The target was molybdenum cofactor biosynthesis protein MoaD from Desulfovibrionaceae.

Target sequence: MSDTVTIRALATLAPYAPPGGVASVGPGETAGELADRLGIEGEALGAVLVNGNPATLETPLSPGDVVSFVPPITGG

Starting antibody Fv, numbered sequentially along its heavy (H:) and light (L:) chains: VH: QVQLVQSGAEVKKPGASVKVSCKAFGYTFTDYQIHWVRQAPGQGLEWVGWILPETGVTRYAQKFQGRVTMTRDTSISTAYMELSRLRSDDTAVYYCARPISYLRPRVVAYWGQGTMVTVSS VL: DIQMTQSPSSVSASVGDRVTIACQASQSVSNKLNWYQQRPGKAPQLLIYKASTLASGVPSRFSGSGSGTDFTLTINSLQPEDFATYYCQQVYSGSPTFGGGTKLEIK

In silico complex, binder last:
């Protein structure tokens, strides 16, 4: 099956990325739904990029997408 | 067929630890969370936590934080739950369970047969 | 954690009866509510998720309704195999919490 996305989990989020950086994706699955089943809590997540472009937790994913999960930039 | 087979009953003394296993069959083990739920005799159901086998990421109910450890061995498709510093009110049947779909991780549908853990002096 | 209160704690009914079981959440859980059936000595079985969606293989005499804080499981035309304990569970936020259960007994 080619129904996968590439996960880039930055900095403190690195432990949530699957080995090999690839995850299955379901029809119409959003970035937020993927984050949830990987165990990434919303407060640990500052931004989401899809194929290098700013996205939201509601952004639907497609097979072949590169999904980047970025932690929040806190004052310090 | 999706099947979860758990290890056998355990009798423990207070202060000891117990480790229950849950072997998965009939599906890609690493794709789905494994949840653990317990039930004291004559009582209701209580969620303990989950593990995602692919990454080893866990989430535990606050009540068990610090006493429970969930692990897995992906080479044998087996999840484990270890509960330490046992006390008599940990006496319960412990179930492992898998979601109906990896897209609905909060809807568990496939259950192991349960493992009775009895803690008595 | 969100508290789930089931009522009644037990109910006696006859084969063929219609039974309604209530579940109330301490705060809104949207439609993120599951119902489980547990027969004595067996693991729970999923009946309903998303408040009203029947799981595969569950007979159509079971139905669920509600959203927010108030939810209902209805069993139309009870069958002998329906005498069991029923649990609701919220899966909206925090630890997924179960109601205390409702035991359905034969009259």
């Amino acid at each position: 099956m080619s129904d996968t996305v590439t996960i880039r989990a930055l900095a403190t989020l690195a432990p949530y990325a699957p080995p090999g950086g690839v995850a299955s994706v379901g029809p119409g699955e959003t970035a937020g739904e993927l984050a949830d089943r990987l165990g990434i809590e919303g407060e640990a997540l500052g931004a989401v990029l899809v194929n290098g472009n700013p996205a939201t937790l509601e952004t639907p994913l497609s097979p072949g997408d590169v999904v980047s999960f970025v932690p929040p930039i806190t004052g310090g | 067929q999706v099947q979860l087979v758990q290890s056998g009953a355990e009798v423990k003394k207070p202060g000891a630890s117990v480790k229950v296993s849950c072997k998965a069959f009939g599906y890609t083990f690493t794709d789905y969370q494994i949840h653990w739920v317990r039930q004291a005799p004559g009582q209701g159901l209580e969620w303990v936590g989950w593990i995602l086998p692919e990454t080893g990421v866990t989430r535990y109910a606050q009540k068990f934080q610090g006493r429970v450890t969930m692990t897995r061995d992906t080479s044998i498709s087996t999840a484990y739950m270890e509960l330490s510093r046992l006390r008599s009110d940990d006496t319960a049947v412990y179930y492992c369970a898998r979601p109906i779909s990896y897209l609905r991780p909060r809807v568990v549908a496939y259950w192991g047969q349960g493992t009775m853990v009895t803690v008595s002096s | 954690d969100i508290q789930m209160t089931q009522s009644p704690s037990s109910v006696s009914a006859s084969v063929g009866d219609r039974v309604t079981i209530a579940c109330q959440a301490s705060q809104s859980v949207s439609n993120k509510l599951n119902w489980y059936q547990q027969r004595p000595g067996k693991a729970p079985q999923l009946l309903i998720y998303k408040a009203s969606t029947l799981a595969s293989g569950v007979p159509s005499r079971f139905s669920g309704s509600g959203s927010g804080t108030d939810f209902t499981l209805t069993i139309n035309s009870l069958q002998p195999e329906d005498f069991a304990t029923y649990y609701c569970q919220q899966v909206y936020s925090g630890s997924p919490t179960f109601g205390g259960g409702t035991k359905l007994e034969i009259k």

All structures and binding outcomes described here were predicted computationally rather than measured.

## Variant 1: H:Asp31 and H:Val57

Changing H:aspartate 31 to asparagine and H:valine 57 to tyrosine was predicted to be strongly deleterious. In the starting design, H:Asp31 in CDR-H1 had no stable contact, while H:Val57 in CDR-H2 rested against target Tyr16. The variant could not be placed reliably on the target. The larger tyrosine may have crowded the interface, but neither substitution was tested alone.

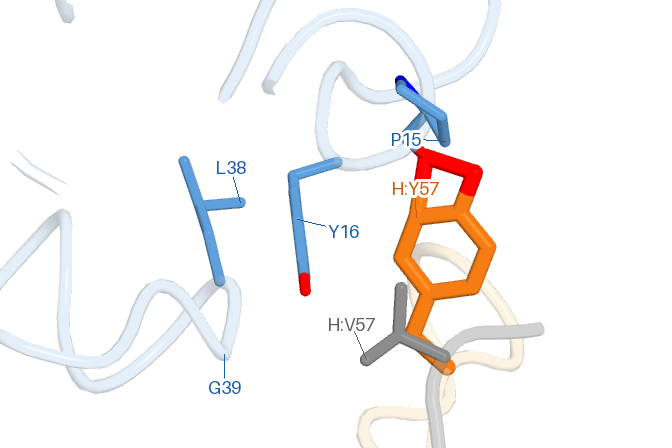
H:valine 57 to tyrosine, with the old side chain in gray, the new one in orange, and target Pro15, Tyr16, Leu38 and Gly39 in blue. The close-ups each come from a single predicted structure, whose polar contacts are dashed; the text counts only contacts that most of the models share.

## Variant 2: H:Tyr102

Changing H:tyrosine 102 to phenylalanine in CDR-H3 was predicted to be beneficial. The tyrosine had lain against target Ser24 and Arg37, and phenylalanine kept both contacts while also reaching Val25 and Gly26. Removing the hydroxyl probably let the ring settle more closely against this surface. This became the best design so far.

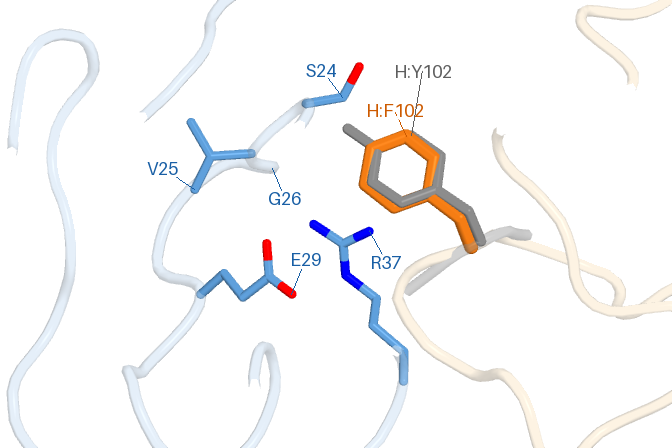
H:tyrosine 102 to phenylalanine, with target Ser24, Val25, Gly26 and Arg37.

## Variant 3: H:Gln33 and H:Leu103

A variant combining H:glutamine 33 to glutamate with H:leucine 103 to tyrosine ranked far lower than the best design so far. H:Gln33 in CDR-H1 had hydrogen-bonded to the backbone of target Arg37, and H:Leu103 in CDR-H3 had touched target Gly26 and Glu29. No dependable binding orientation emerged. A charged glutamate side chain cannot donate a hydrogen bond as glutamine can, although the bulky tyrosine could also have been responsible.

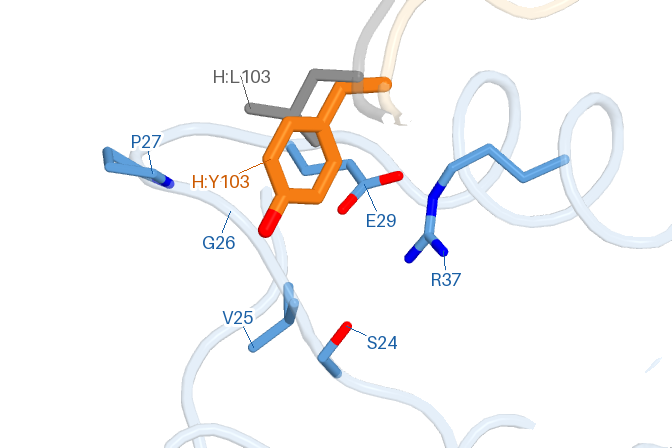
H:leucine 103 to tyrosine, near target Gly26, Pro27 and Glu29.

## Variant 4: H:Arg59

With H:arginine 59 changed to tyrosine, the antibody was predicted to bind far worse. This CDR-H2 arginine had formed a salt bridge with target Glu41 and a hydrogen bond to the backbone of target Gly39. The variant's placement was uncertain, suggesting that an uncharged ring could not replace the long, positive side chain.

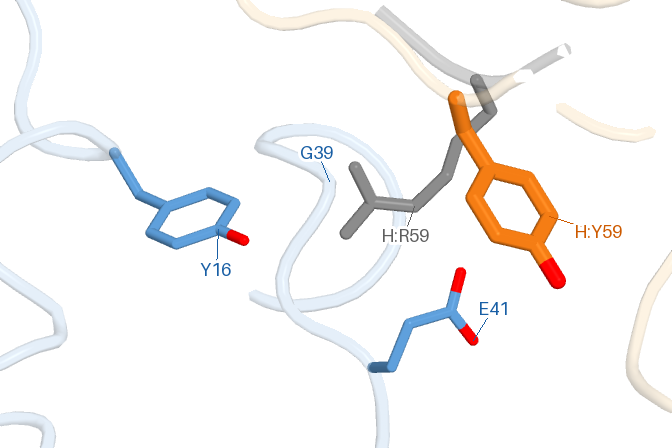
H:arginine 59 to tyrosine, with target Tyr16, Gly39 and Glu41.

## Variant 5: H:Asp31, H:Leu103 and H:Arg104

Together, H:aspartate 31 to glutamate, H:leucine 103 to serine and H:arginine 104 to tyrosine ranked higher. H:Asp31 had only grazed target Ser24, whereas the longer glutamate hydrogen-bonded to it. H:Ser103 traded leucine's packing for a hydrogen bond to target Glu33, and neither residue at H:104 made a stable contact.

Elsewhere, H:Pro105 gained packing against target Asp36, while H:Arg59 and H:Phe102 lost theirs against target Glu41 and Gly26, respectively. The new hydrogen bonds plausibly outweighed these losses, but no single substitution could be credited. All three were carried forward.

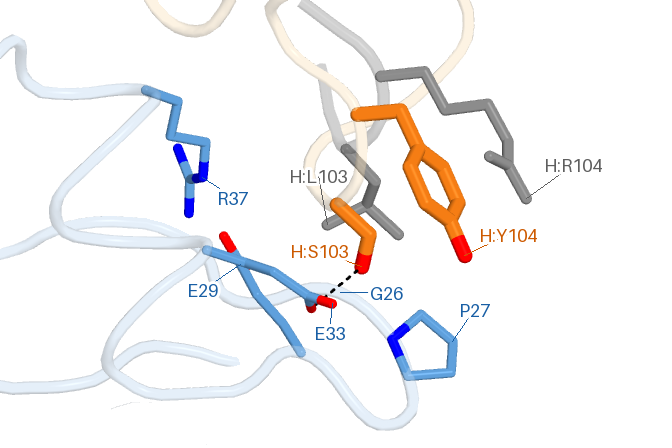
H:leucine 103 to serine and H:arginine 104 to tyrosine, with target Gly26, Glu29 and Glu33.

## Variant 6: H:Glu31 and H:Trp50

Pairing H:glutamate 31 to glutamine with H:tryptophan 50 to leucine was predicted to be highly deleterious. H:Glu31 had bonded to target Ser24, and H:Trp50 in CDR-H2 had covered target Gly39. No trustworthy complex was obtained. Glycine leaves its backbone accessible to a flat ring, which leucine may have replaced poorly, though the glutamine could have contributed too.

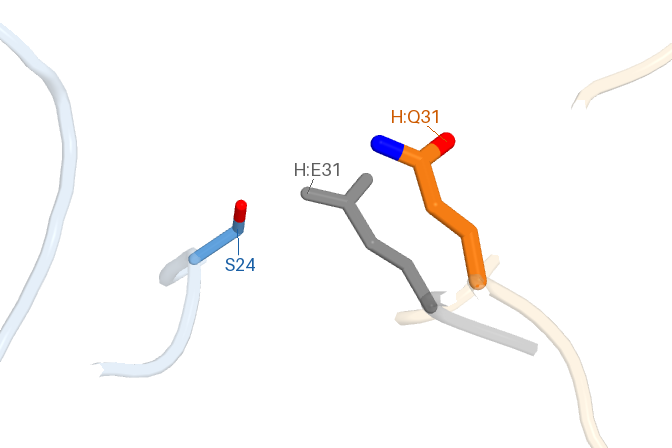
H:glutamate 31 to glutamine, beside target Ser24.

## Variant 7: H:Thr55, H:Phe102 and H:Ser103

The combination of H:threonine 55 to valine, H:phenylalanine 102 to methionine and H:serine 103 to tyrosine ranked far lower. H:Thr55 in CDR-H2 had brushed target Pro15 through Pro18, H:Phe102 had pressed against target Ser24, Val25 and Arg37, and H:Ser103 had bonded to target Glu33. With three sites altered and no reliable placement, the cause remained unresolved.

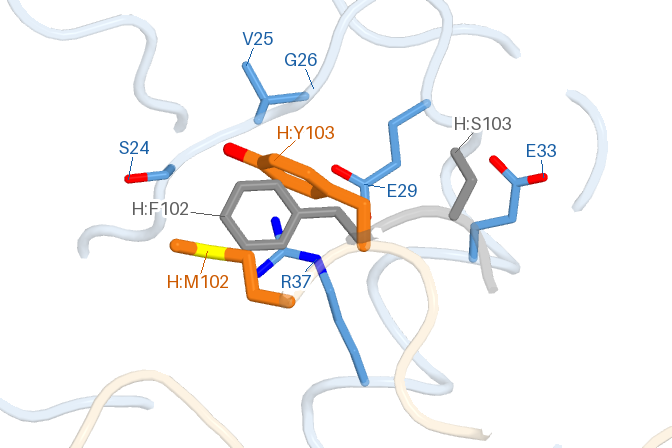
H:serine 103 to tyrosine and H:phenylalanine 102 to methionine, with target Ser24, Val25, Glu33 and Arg37.

## Variant 8: H:Leu52 and H:Arg59

Much worse binding was predicted for H:leucine 52 to serine with H:arginine 59 to histidine. H:Leu52 in CDR-H2 had made a hydrophobic contact with target Leu38. H:Arg59 had by then added a hydrogen bond to target Tyr16 to its links with Gly39 and Glu41. The variant found no convincing orientation, perhaps because serine offered little nonpolar surface and histidine lacked arginine's reach and steady charge.

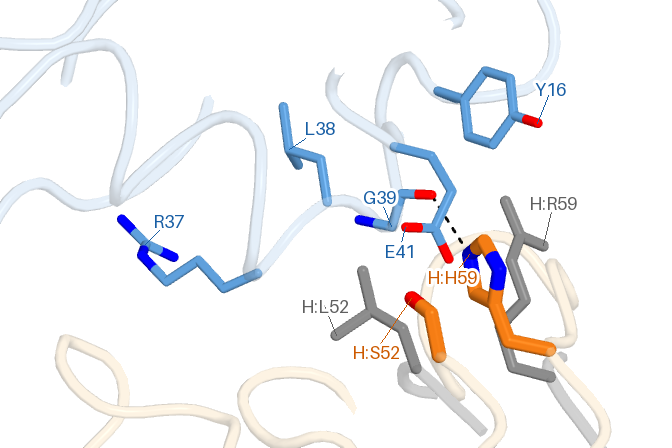
H:arginine 59 to histidine and H:leucine 52 to serine, with target Tyr16, Leu38, Gly39 and Glu41.

## Variant 9: H:Ile100 and H:Ser103

With H:isoleucine 100 to leucine and H:serine 103 to lysine, both in CDR-H3, the antibody was predicted to bind better. Neither residue at H:100 contacted the target consistently. Where serine had offered a hydrogen bond, lysine lay along target Glu33, formed a salt bridge with it and hydrogen-bonded to the backbone of target Gly28. H:Arg106 also gained packing against target Asp36.

A positive charge beside this acidic part of the helix was a plausible explanation, although an indirect effect of H:Leu100 could not be excluded. Both substitutions joined the best design so far.

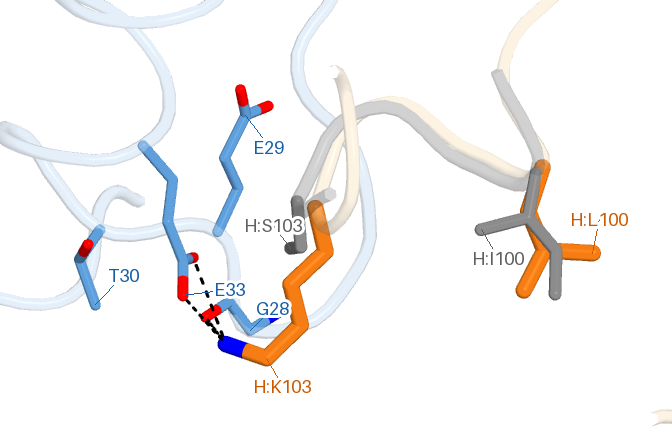
H:serine 103 to lysine and H:isoleucine 100 to leucine, with target Gly28, Glu29 and Glu33.

## Variant 10: H:Phe102

Changing H:phenylalanine 102 to histidine was predicted to be deleterious. Histidine still met target Ser24 and Arg37 but lost Val25. Its smaller, more polar ring probably covered this patch less well.

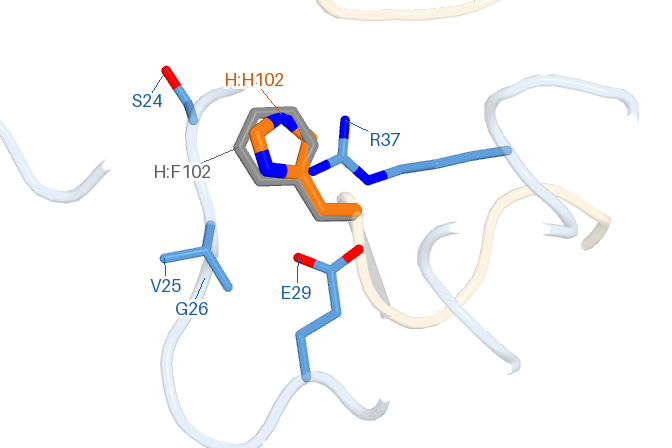
H:phenylalanine 102 to histidine, with target Ser24, Val25 and Arg37.

## Variant 11: H:Trp50

The variant carrying H:tryptophan 50 to threonine ranked lower. Tryptophan's contact with target Gly39 disappeared, and H:Arg59 lost its hydrogen bonds to target Tyr16 and Gly39. H:Gln33 gained contacts with target Asp36 and Arg37, as did H:Arg59 with target Glu41, but these apparently did not compensate. The large ring may have both covered the target and positioned the nearby arginine.

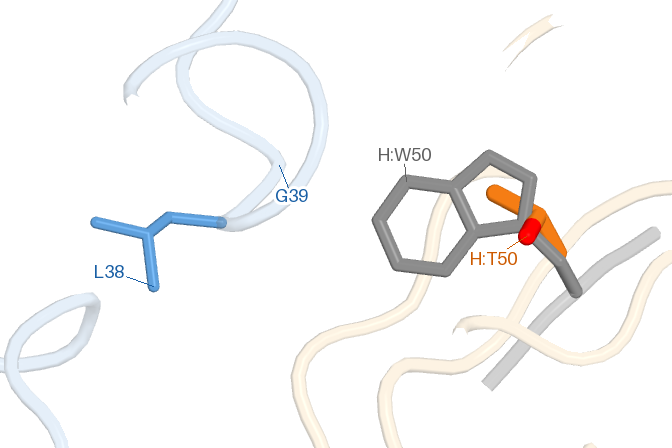
H:tryptophan 50 to threonine, beside target Leu38 and Gly39.

## Variant 12: H:Phe102

On its own, H:phenylalanine 102 to methionine was predicted to be strongly deleterious. Methionine retained target Arg37 but lost Ser24 and Val25, although H:Glu31 picked up packing against target Ser24. Hydrophobicity alone seemed insufficient, since the flexible chain did not span the surface that the flat ring had covered.

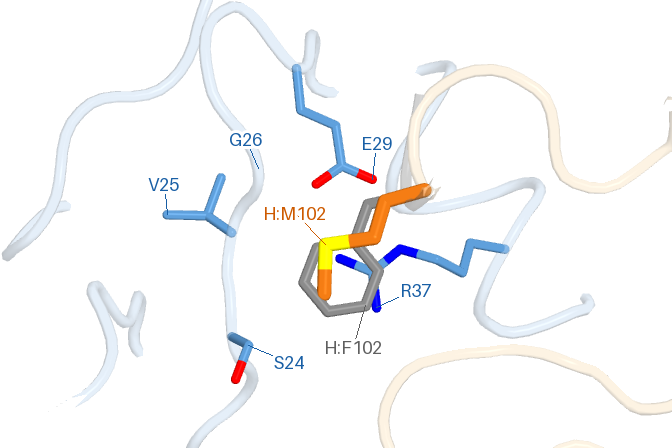
H:phenylalanine 102 to methionine, with target Ser24, Val25 and Arg37.

## Variant 13: H:Lys103

Worse binding was predicted for H:lysine 103 to arginine. Arginine preserved the interactions with target Gly28 and Glu33 and added packing against Gly28 and Glu29, while H:Arg106 lost its packing against target Asp36. The contacts did not clearly explain the result, though the broader charged group may have shifted the loop.

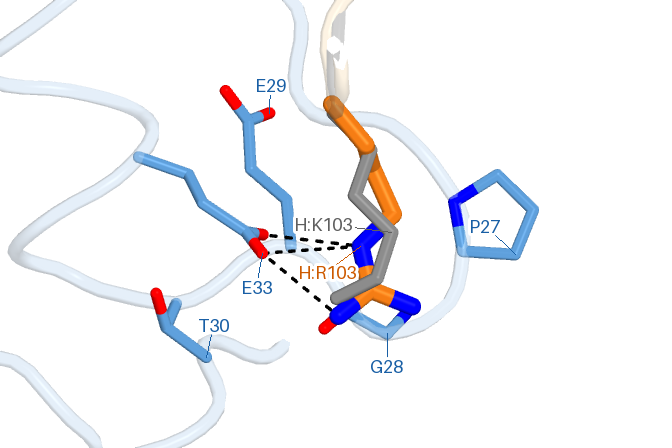
H:lysine 103 to arginine, with target Gly28, Glu29 and Glu33.

## Variant 14: H:Gln33 and H:Phe102

A design with H:glutamine 33 to tyrosine and H:phenylalanine 102 to aspartate ranked far lower. Both original residues had engaged target Arg37, one through a backbone hydrogen bond and the other by packing. The new complex was too uncertain to interpret. Tyrosine may have been too bulky, or aspartate too small and polar.

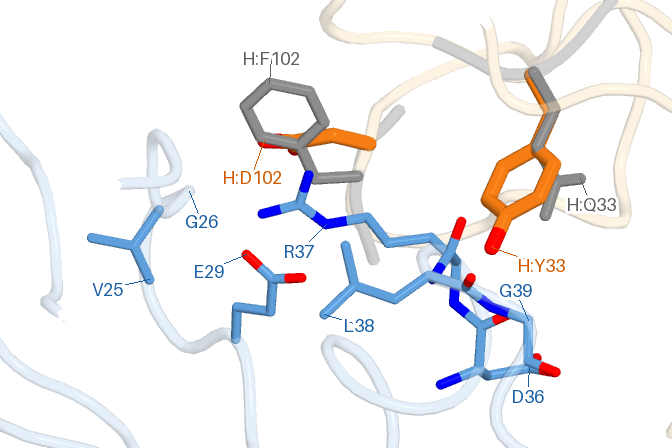
H:phenylalanine 102 to aspartate and H:glutamine 33 to tyrosine, overlaid on the earlier design's pose, with target Val25, Asp36 and Arg37.

## Variant 15: H:Glu31 and H:Lys103

After H:glutamate 31 to lysine and H:lysine 103 to glutamine, the antibody was predicted to bind much worse. H:Lys31 touched target Ser24 without hydrogen-bonding to it. H:Gln103 lay against target Glu29 and Glu33 and bonded to the backbone of Pro27 instead of Gly28, but the salt bridge was gone. H:Phe102 regained target Gly26. Extra packing apparently failed to replace the lost polar interactions, though each substitution's share was unknown.

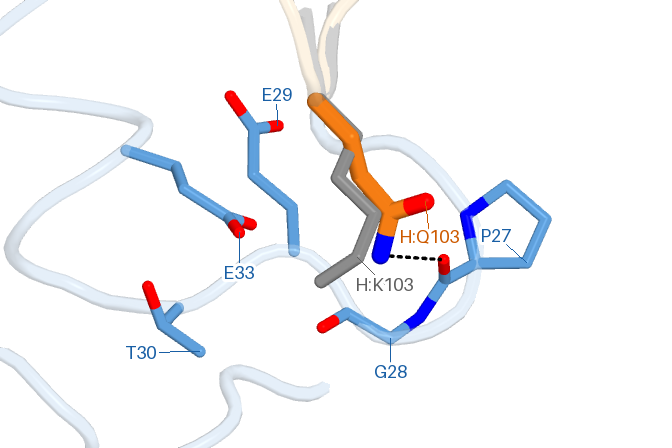
H:lysine 103 to glutamine, with target Pro27, Gly28, Glu29 and Glu33.

## Variant 16: H:Leu52, H:Lys103 and H:Pro105

Combining H:leucine 52 to phenylalanine, H:lysine 103 to leucine and H:proline 105 to leucine was predicted to be severely deleterious. The original residues had all contacted the target helix, at Leu38, Glu33, and Asp36 and Arg37, respectively. No reliable arrangement was found. Added bulk, lost charge or a looser CDR-H3 could each have contributed.

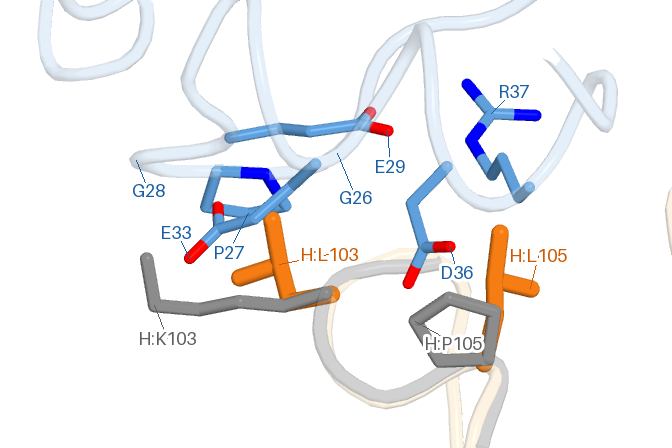
H:proline 105 to leucine and H:lysine 103 to leucine, overlaid on the earlier design's pose, with target Gly28, Glu33, Asp36 and Arg37.

## Variant 17: H:Thr55

Changing H:threonine 55 to serine gave a design that ranked lower. Serine still skimmed target Pro15, Tyr16 and Ala17 but no longer reached Pro18. Threonine's methyl group may have filled a small gap or steadied CDR-H2.

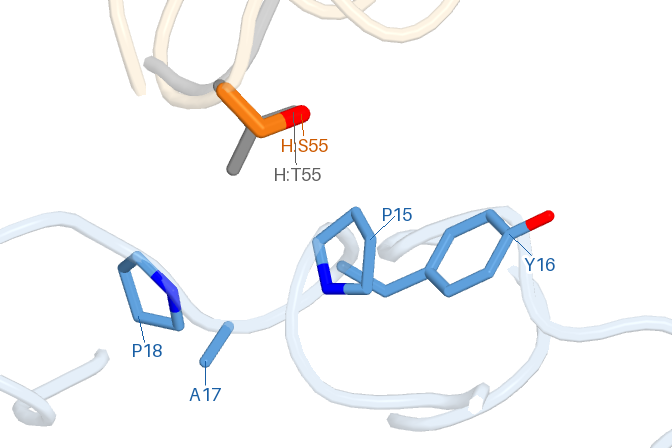
H:threonine 55 to serine, with target Pro15, Tyr16, Ala17 and Pro18.

## Variant 18: H:Thr55

Far worse binding was predicted for H:threonine 55 to alanine. The antibody could no longer be positioned with confidence, an effect that threonine's light contacts did not explain. Losing the hydroxyl as well as the branch may have altered the loop's shape.

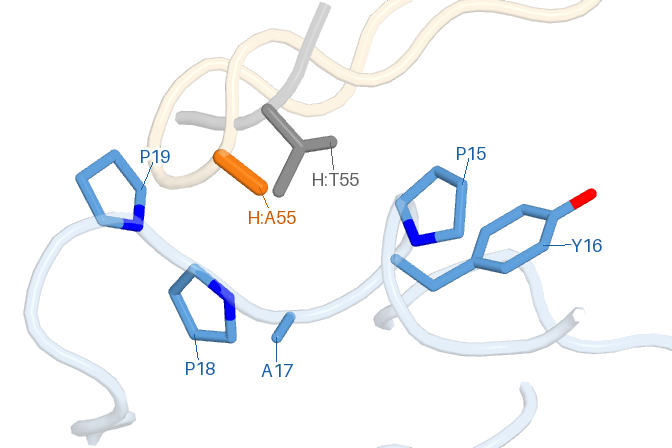
H:threonine 55 to alanine, with target Pro15 through Pro19.

## The resulting design

Variant 9 was the best overall and ranked far higher than the start, with a confidently predicted interface. It carried H:aspartate 31 to glutamate, H:isoleucine 100 to leucine, H:tyrosine 102 to phenylalanine, H:leucine 103 to lysine and H:arginine 104 to tyrosine.

Final sequence: VH: QVQLVQSGAEVKKPGASVKVSCKAFGYTFTEYQIHWVRQAPGQGLEWVGWILPETGVTRYAQKFQGRVTMTRDTSISTAYMELSRLRSDDTAVYYCARPLSFKYPRVVAYWGQGTMVTVSS VL: DIQMTQSPSSVSASVGDRVTIACQASQSVSNKLNWYQQRPGKAPQLLIYKASTLASGVPSRFSGSGSGTDFTLTINSLQPEDFATYYCQQVYSGSPTFGGGTKLEIK

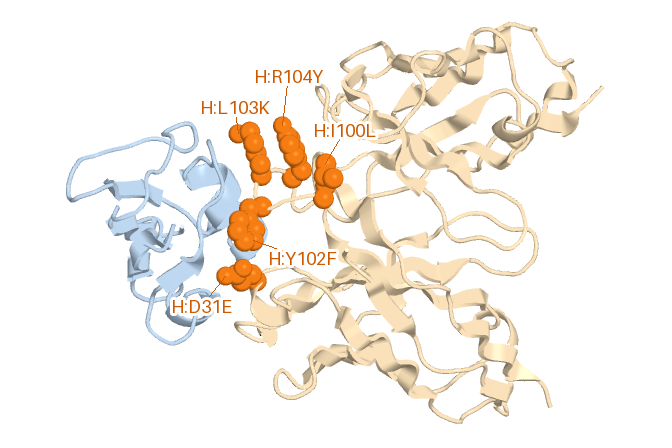
The whole final complex, with the target in pale blue, the antibody in pale orange and side chains that differ from the start as orange spheres.

The predictions favored a heavy-chain interface that met the target's acidic residues with positive charges: H:Lys103 at Glu33, H:Arg106 at Asp36 and H:Arg59 at Glu41. They also favored broad rings, with H:Phe102 across target Ser24, Val25 and Arg37, and H:Trp50 over target Gly39.

H:Glu31 and H:Gln33 supplied hydrogen bonds to target Ser24 and the Arg37 backbone. H:Leu52, H:Glu54, H:Val57 and H:Pro105 added packing against target Leu38, Pro18, Tyr16 and the Asp36–Arg37 pair, respectively. None of these six positions was varied alone, so their preferences were less certain.

The changes to avoid, according to the predictions, were a polar ring or flexible chain at H:102, loss of the arginine at H:59, and smaller residues at H:50 or H:55. Even a conservative exchange needed care, since lysine was favored over arginine at H:103 despite arginine's additional contacts.